Researcher: The target is a NUDIX hydrolase: MARYPQILSVHLFLLRDDEILLQLRKNTGYRDGCWSVIAGHVEAKESATNAMMREAKEESGILLDSKDLVLVHVMHRFENQERVDFFFKANKWKGEPVIMEPNKAGALEWVRLSELPYNVVPYVKQAIELGLKKGQIYSEYGWT

The starting nanobody, numbered sequentially along its chain, is: EVQLVESGGGLVQAGGSLRLSCVASGITVRGASLAWYRQPPGNERDWVATILPRQIVYADSVKGRFTVSRDNAKNTLYLQMNSLEPEDTATYYCWDPNRGIWGQGTLVTVSS

A model of the two together, with the target as the first chain:
Amino acid sequence: MARYPQILSVHLFLLRDDEILLQLRKNTGYRDGCWSVIAGHVEAKESATNAMMREAKEESGILLDSKDLVLVHVMHRFENQERVDFFFKANKWKGEPVIMEPNKAGALEWVRLSELPYNVVPYVKQAIELGLKKGQIYSEYGWT
Amino acid sequence: EVQLVESGGGLVQAGGSLRLSCVASGITVRGASLAWYRQPPGNERDWVATILPRQIVYADSVKGRFTVSRDNAKNTLYLQMNSLEPEDTATYYCWDPNRGIWGQGTLVTVSS
Repeated sequence: MARYPQILSVHLFLLRDDEILLQLRKNTGYRDGCWSVIAGHVEAKESATNAMMREAKEESGILLDSKDLVLVHVMHRFENQERVDFFFKANKWKGEPVIMEPNKAGALEWVRLSELPYNVVPYVKQAIELGLKKGQIYSEYGWT
Repeated sequence: EVQLVESGGGLVQAGGSLRLSCVASGITVRGASLAWYRQPPGNERDWVATILPRQIVYADSVKGRFTVSRDNAKNTLYLQMNSLEPEDTATYYCWDPNRGIWGQGTLVTVSS
């Protein structure tokens, strides 16, 4: 009996005052020209917390401490594949975020949570609105 | 009220050049974040470039051939298109992602 795999991903809501750090996608083949957040897949034998710290360092050079990560939302998403997305927030870190993967990300911008652009990746926008702003623990995306 | 109006489209032979304009009203182009998109016939809109306050980001398909610039005195965003190819045929749109406002578009046809 085969089990259906789920892709585990971690997403970082890096917060400063009333702003969130957004990352412009390019050369990914998925929603290029749209804003997302620092994010990546959980690797083999890696916890979600460790994946989040690793992805933050790899993509932006910042150092997160596990004690400063707060899980704010979990999403069960169907978008070509079945996925479980973890969304963490952090408002403390070491270093200044810069693009470390310039072939995949075109820009980093601090954006007010009240003034999100219309081209935030839709499932990310849902997690910001429902999870970060409204405090909902769980949502689903793409299962209709 | 924000409006974006594109112009400068037309028919051009492959290898040629064309400059599109996007005249803005209701917002100031200086320091604004704006984008160019294009819609090939029968296809979805594709991202072309985004201009931010301090940098410009291009899709790989146009990098090196297309240049975005601002004319703050005319409150206008430009798209300079060089080395045009038939695959560049599309309706080109100026977009303000912060307000969700699209221009009406201007058609570019590149003949071989």

Modeller: All structures and effects on binding here are computed, not measured.

Researcher: Do L52→F and G100→E together reduce the binder's affinity?

Modeller: Yes, predicted affinity decreases. Binder L52, in CDR2, rests against target W35, while G100, in CDR3, only grazes target Y118. The variant has no reliable pose, so either the added bulk or the new charge could be responsible.

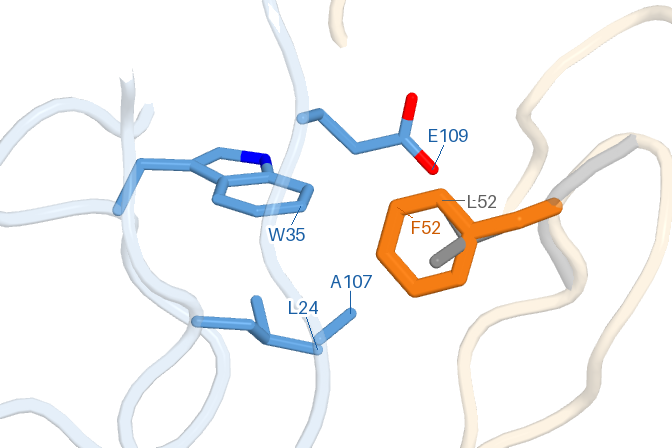
L52→F overlaid on the earlier pose, with the old side chain gray, the new one orange, and target L24, W35, A107 and E109 blue. Here and below, any dashes link polar atoms that lie close in one sampled model; the text counts only contacts that most of the models share.

Researcher: Is the variant with P97→M and G100→I a stronger or weaker binder than the baseline?

Modeller: Weaker, as modelled. In CDR3, P97 makes a backbone-to-backbone hydrogen bond with target Y118, but the variant cannot be placed with confidence. Both weaker pairs replace G100, whose flexibility may matter, though neither isolates it.

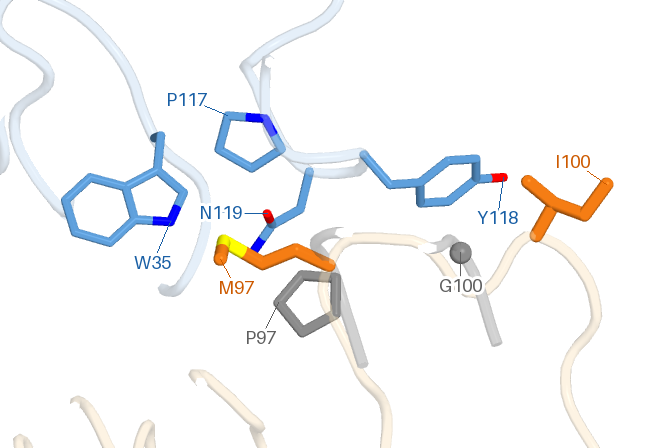
P97→M and G100→I with target W35, P117, Y118 and N119.

Researcher: With V57→L and P97→L, would you call the result stronger or weaker?

Modeller: Weaker, by prediction. Binder V57, in CDR2, nestles against target L24 and G106. Leucine might crowd that spot, but the new pose is uncertain and the substitution at 97 could also contribute.

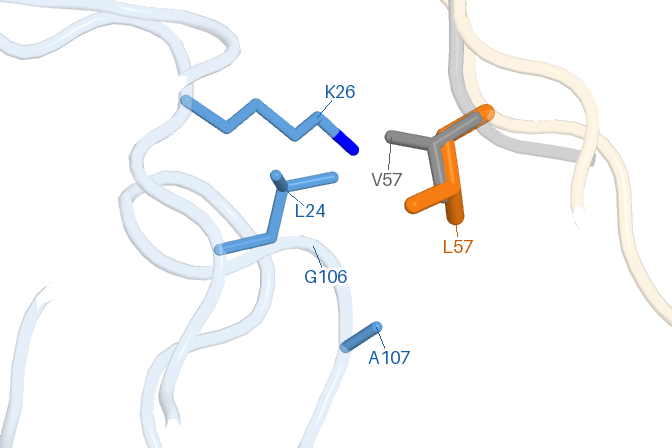
V57→L with target L24, K26, G106 and A107.

Researcher: I'd welcome your opinion on whether V57→T alone pushes affinity up or down.

Modeller: Down, in the model, with no dependable pose. Threonine keeps valine's shape but trades a methyl for a hydroxyl, which suggests that the surface at target L24 and G106 prefers a nonpolar partner.

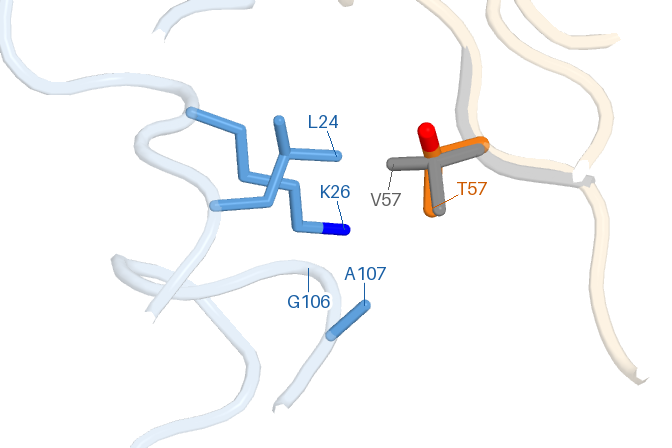
V57→T overlaid on the earlier pose, with target L24, K26, G106 and A107.

Researcher: In what direction, if any, would S33→T move binding?

Modeller: Predicted binding stays put. Neither side chain at this CDR1 position keeps in touch with the target, so the extra methyl probably has little to act on. The baseline keeps serine.

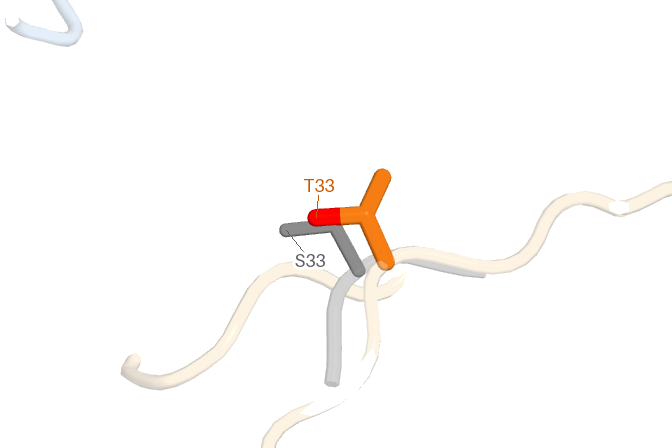
S33→T, with no target residue near enough to draw.

Researcher: Does P97→V reduce affinity?

Modeller: No, computed affinity seems steady. Valine preserves the hydrogen bond to target Y118, which uses backbone atoms and evidently does not need proline's ring. The starting design remains the baseline.

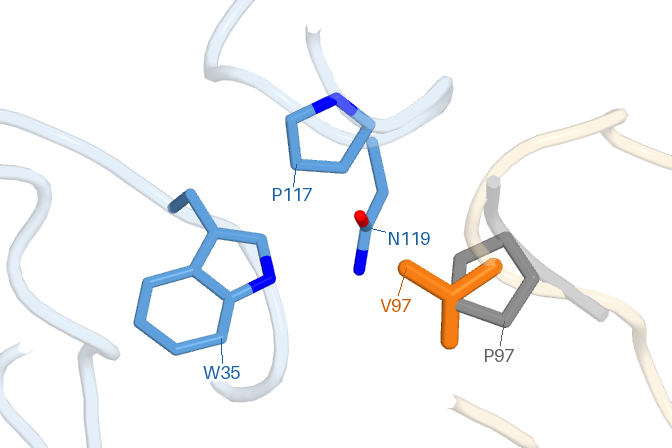
P97→V with target W35, P117 and N119.

Researcher: Is the variant with T50→I and G100→A stronger or weaker?

Modeller: It is predicted to be weaker. Binder T50, in CDR2, just brushes target L24 and G100 skims Y118; afterwards the pose is unclear. Suspicion again falls on losing the glycine, without proof.

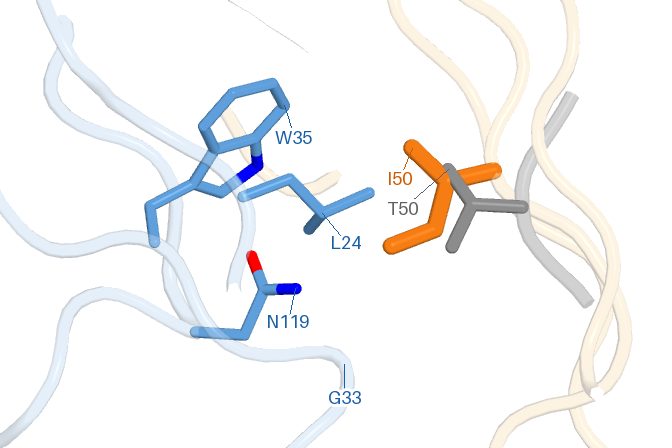
T50→I with target L24, G33, W35 and N119.

Researcher: If P97→S and R99→K were made, would binding be stronger or weaker?

Modeller: Stronger, in the prediction, and this becomes the baseline. Serine retains the backbone bond to target Y118, while K99, also in CDR3, gives up arginine's faint touch on that residue. Elsewhere, binder T50 now packs against target L24. The binder may seat itself better, but neither substitution can take the credit alone.

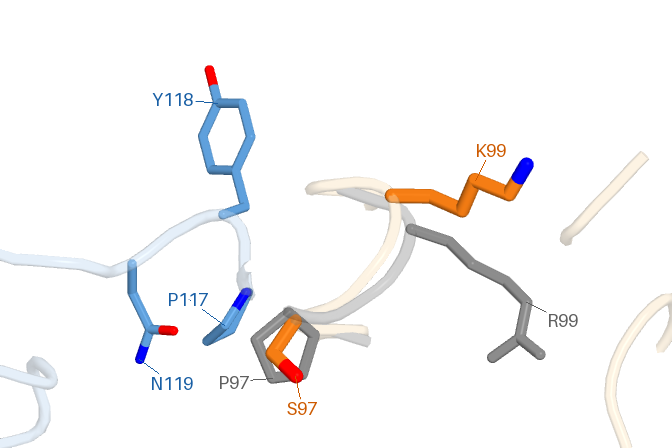
P97→S and R99→K with target P117, Y118 and N119.

Researcher: Do S97→Y and N98→D push affinity up or down?

Modeller: Far down, as computed. The baseline has the bond from S97 to target Y118 and a glancing contact from N98 to target P117; the variant has no trustworthy pose. A bulky ring at 97 or a negative charge at 98 could be disruptive.

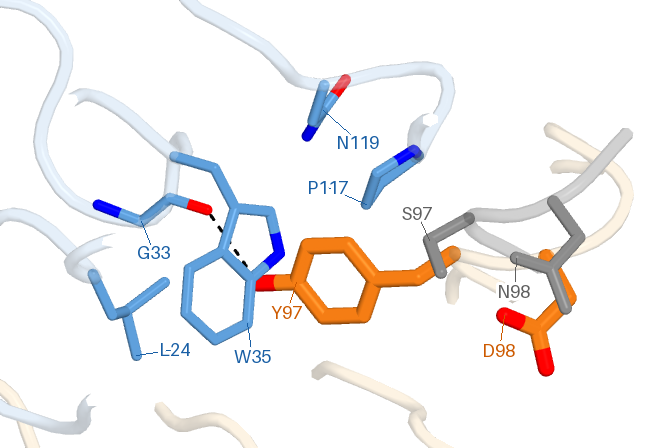
S97→Y and N98→D with target L24, G33, W35, P117 and N119.

Researcher: Which way, if any, would S97→N move binding?

Modeller: Downward, by prediction. Asparagine keeps the same backbone bond to target Y118, so the contacts do not explain the loss.

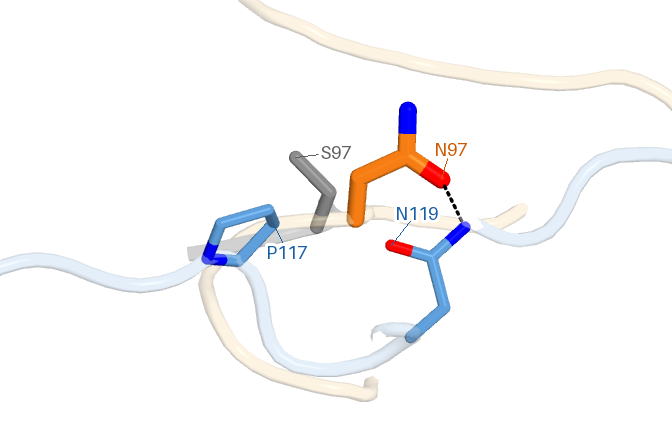
S97→N with target P117 and N119.

Researcher: Does L52→S reduce affinity?

Modeller: Yes, modelled affinity falls sharply. In this baseline, L52 lies against target W35 and E109; with serine, no convincing pose emerges. A small polar side chain probably cannot cover the tryptophan as leucine does.

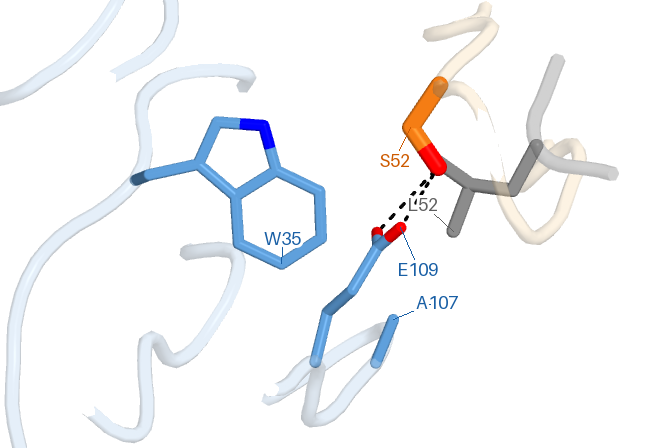
L52→S with target W35, A107 and E109.

Researcher: Is the R54→K variant stronger or weaker than the baseline?

Modeller: Neither, it is predicted to be about on par. This CDR2 position stays positively charged and has no lasting target contact either way. Arginine stays.

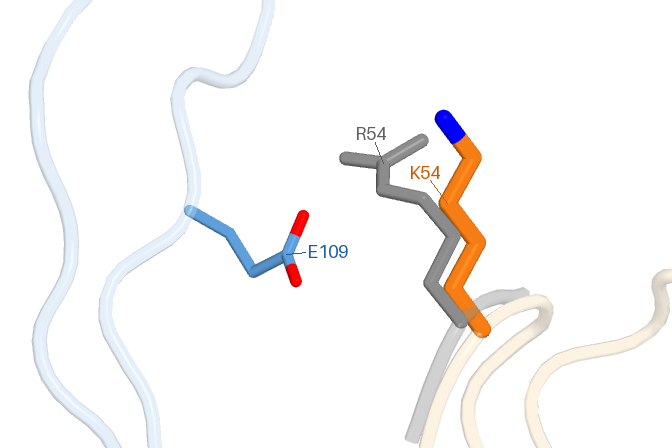
R54→K with target E109.

Researcher: Would you call the result of T50→I and S97→L stronger or weaker?

Modeller: Stronger, as modelled, and both carry forward. I50 keeps the contact with target L24 and reaches G33, while L97 holds the backbone bond to Y118 and adds packing against N119. Extra nonpolar surface plausibly helps, though the contributions cannot be separated. Each appears earlier in a weaker pair, so partners or background seem to matter.

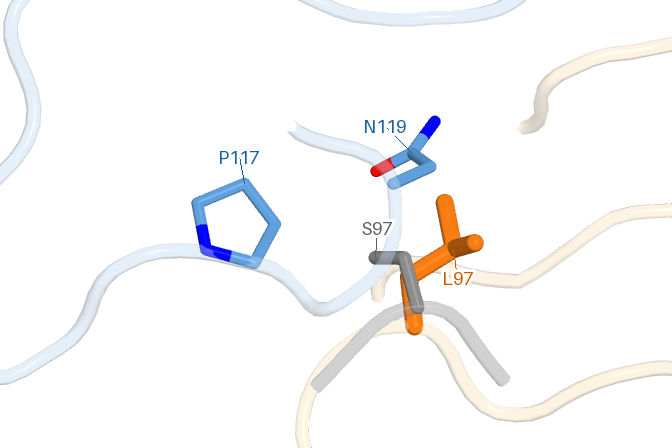
S97→L with target P117 and N119.

Researcher: What is your view of N98→Y: does affinity go up or down?

Modeller: Predicted affinity goes up, giving a new baseline. Asparagine hardly reaches target Y118, whereas tyrosine lies along E115, L116 and P117. Binder I50 loses its packing with target G33, and L97 with N119, but the ring's broad contact with this loop apparently outweighs that.

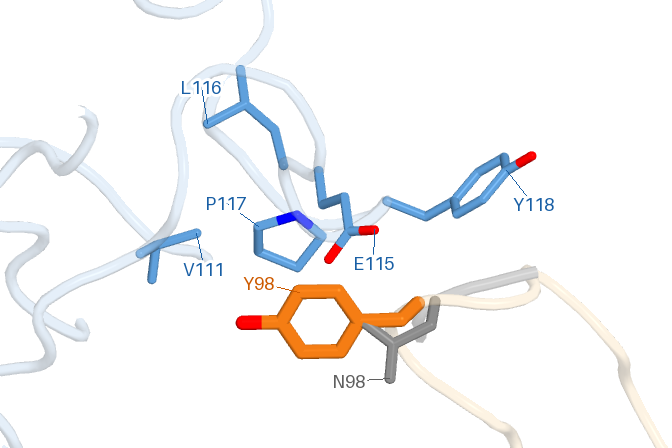
N98→Y with target V111, E115, L116, P117 and Y118.

Researcher: In what direction, if any, does L97→M move binding?

Modeller: Upward, in the model, and methionine joins the baseline. It keeps the backbone bond to target Y118 and adds packing against P117 and N119. Its flexible, unbranched chain may fit better with Y98 next door. Since this substitution stands alone, it says more about methionine than the earlier pairing with G100→I.

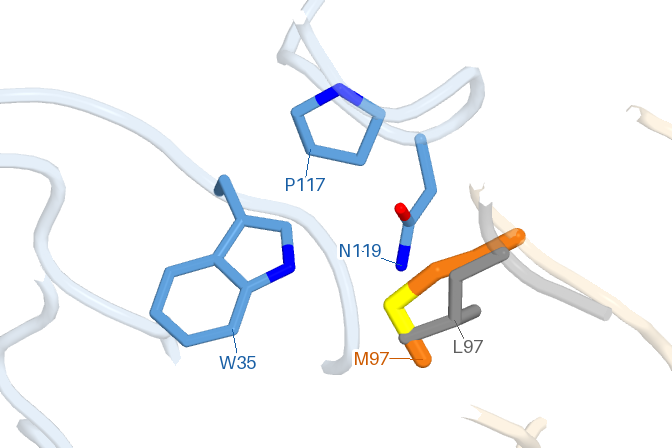
L97→M with target W35, P117 and N119.

Researcher: Does Y98→F reduce affinity?

Modeller: No, predicted affinity seems steady. Phenylalanine still covers target L116 and P117, exchanging E115 for V111. The ring therefore seems to matter more than the hydroxyl. The baseline keeps tyrosine.

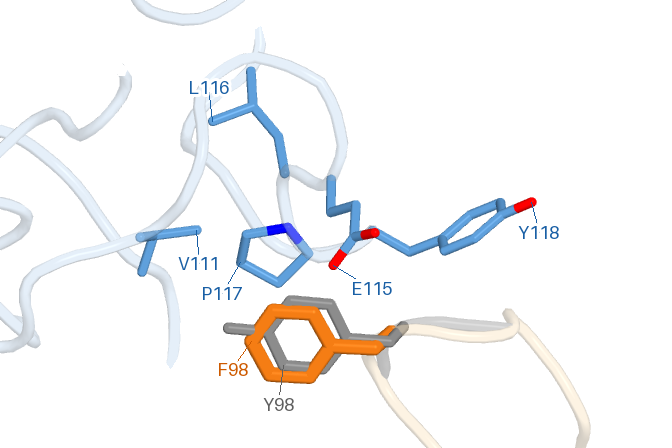
Y98→F with target V111, E115, L116, P117 and Y118.

Researcher: Which design comes out best overall?

Modeller: The one carrying T50→I, P97→M, N98→Y and R99→K. It has a confidently modelled interface and is predicted to bind far better than the start: EVQLVESGGGLVQAGGSLRLSCVASGITVRGASLAWYRQPPGNERDWVAIILPRQIVYADSVKGRFTVSRDNAKNTLYLQMNSLEPEDTATYYCWDMYKGIWGQGTLVTVSS

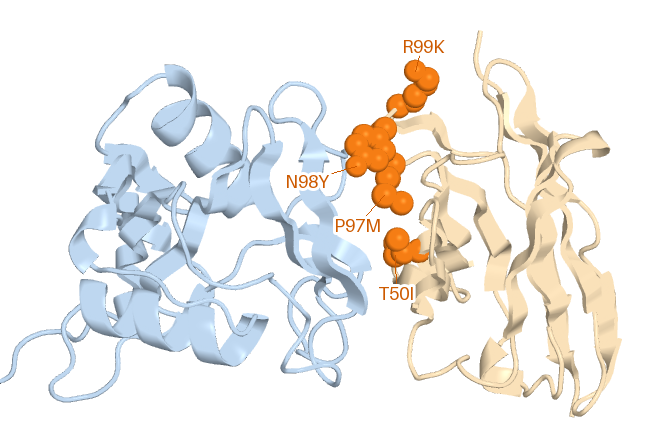
The whole final complex, with the target pale blue, the binder pale orange, and side chains that differ from the start as orange spheres.

Researcher: What does this target want from a binder?

Modeller: The predictions favor nonpolar CDR2 side chains against the target's strands: L52 on W35 and E109, V57 on L24 and G106, and I50 on L24, although isoleucine's benefit is never isolated. Along the target loop from E115 to N119, they favor a backbone bond from binder position 97 to Y118, methionine there to pack against P117 and N119, and an aromatic ring at 98.

Other contacts go untested. Binder W95 meets target Y118 and N119. In the framework, W47 rests on target K26, D32 and G33, D60 hydrogen-bonds to target N27, and K63 sits near the like charge of target K26.

The predictions argue against serine at 52, threonine at 57 and asparagine at 97. From paired substitutions only, they also suggest caution with larger residues at 52 or 57, tyrosine at 97 alongside aspartate at 98, and any replacement of G100.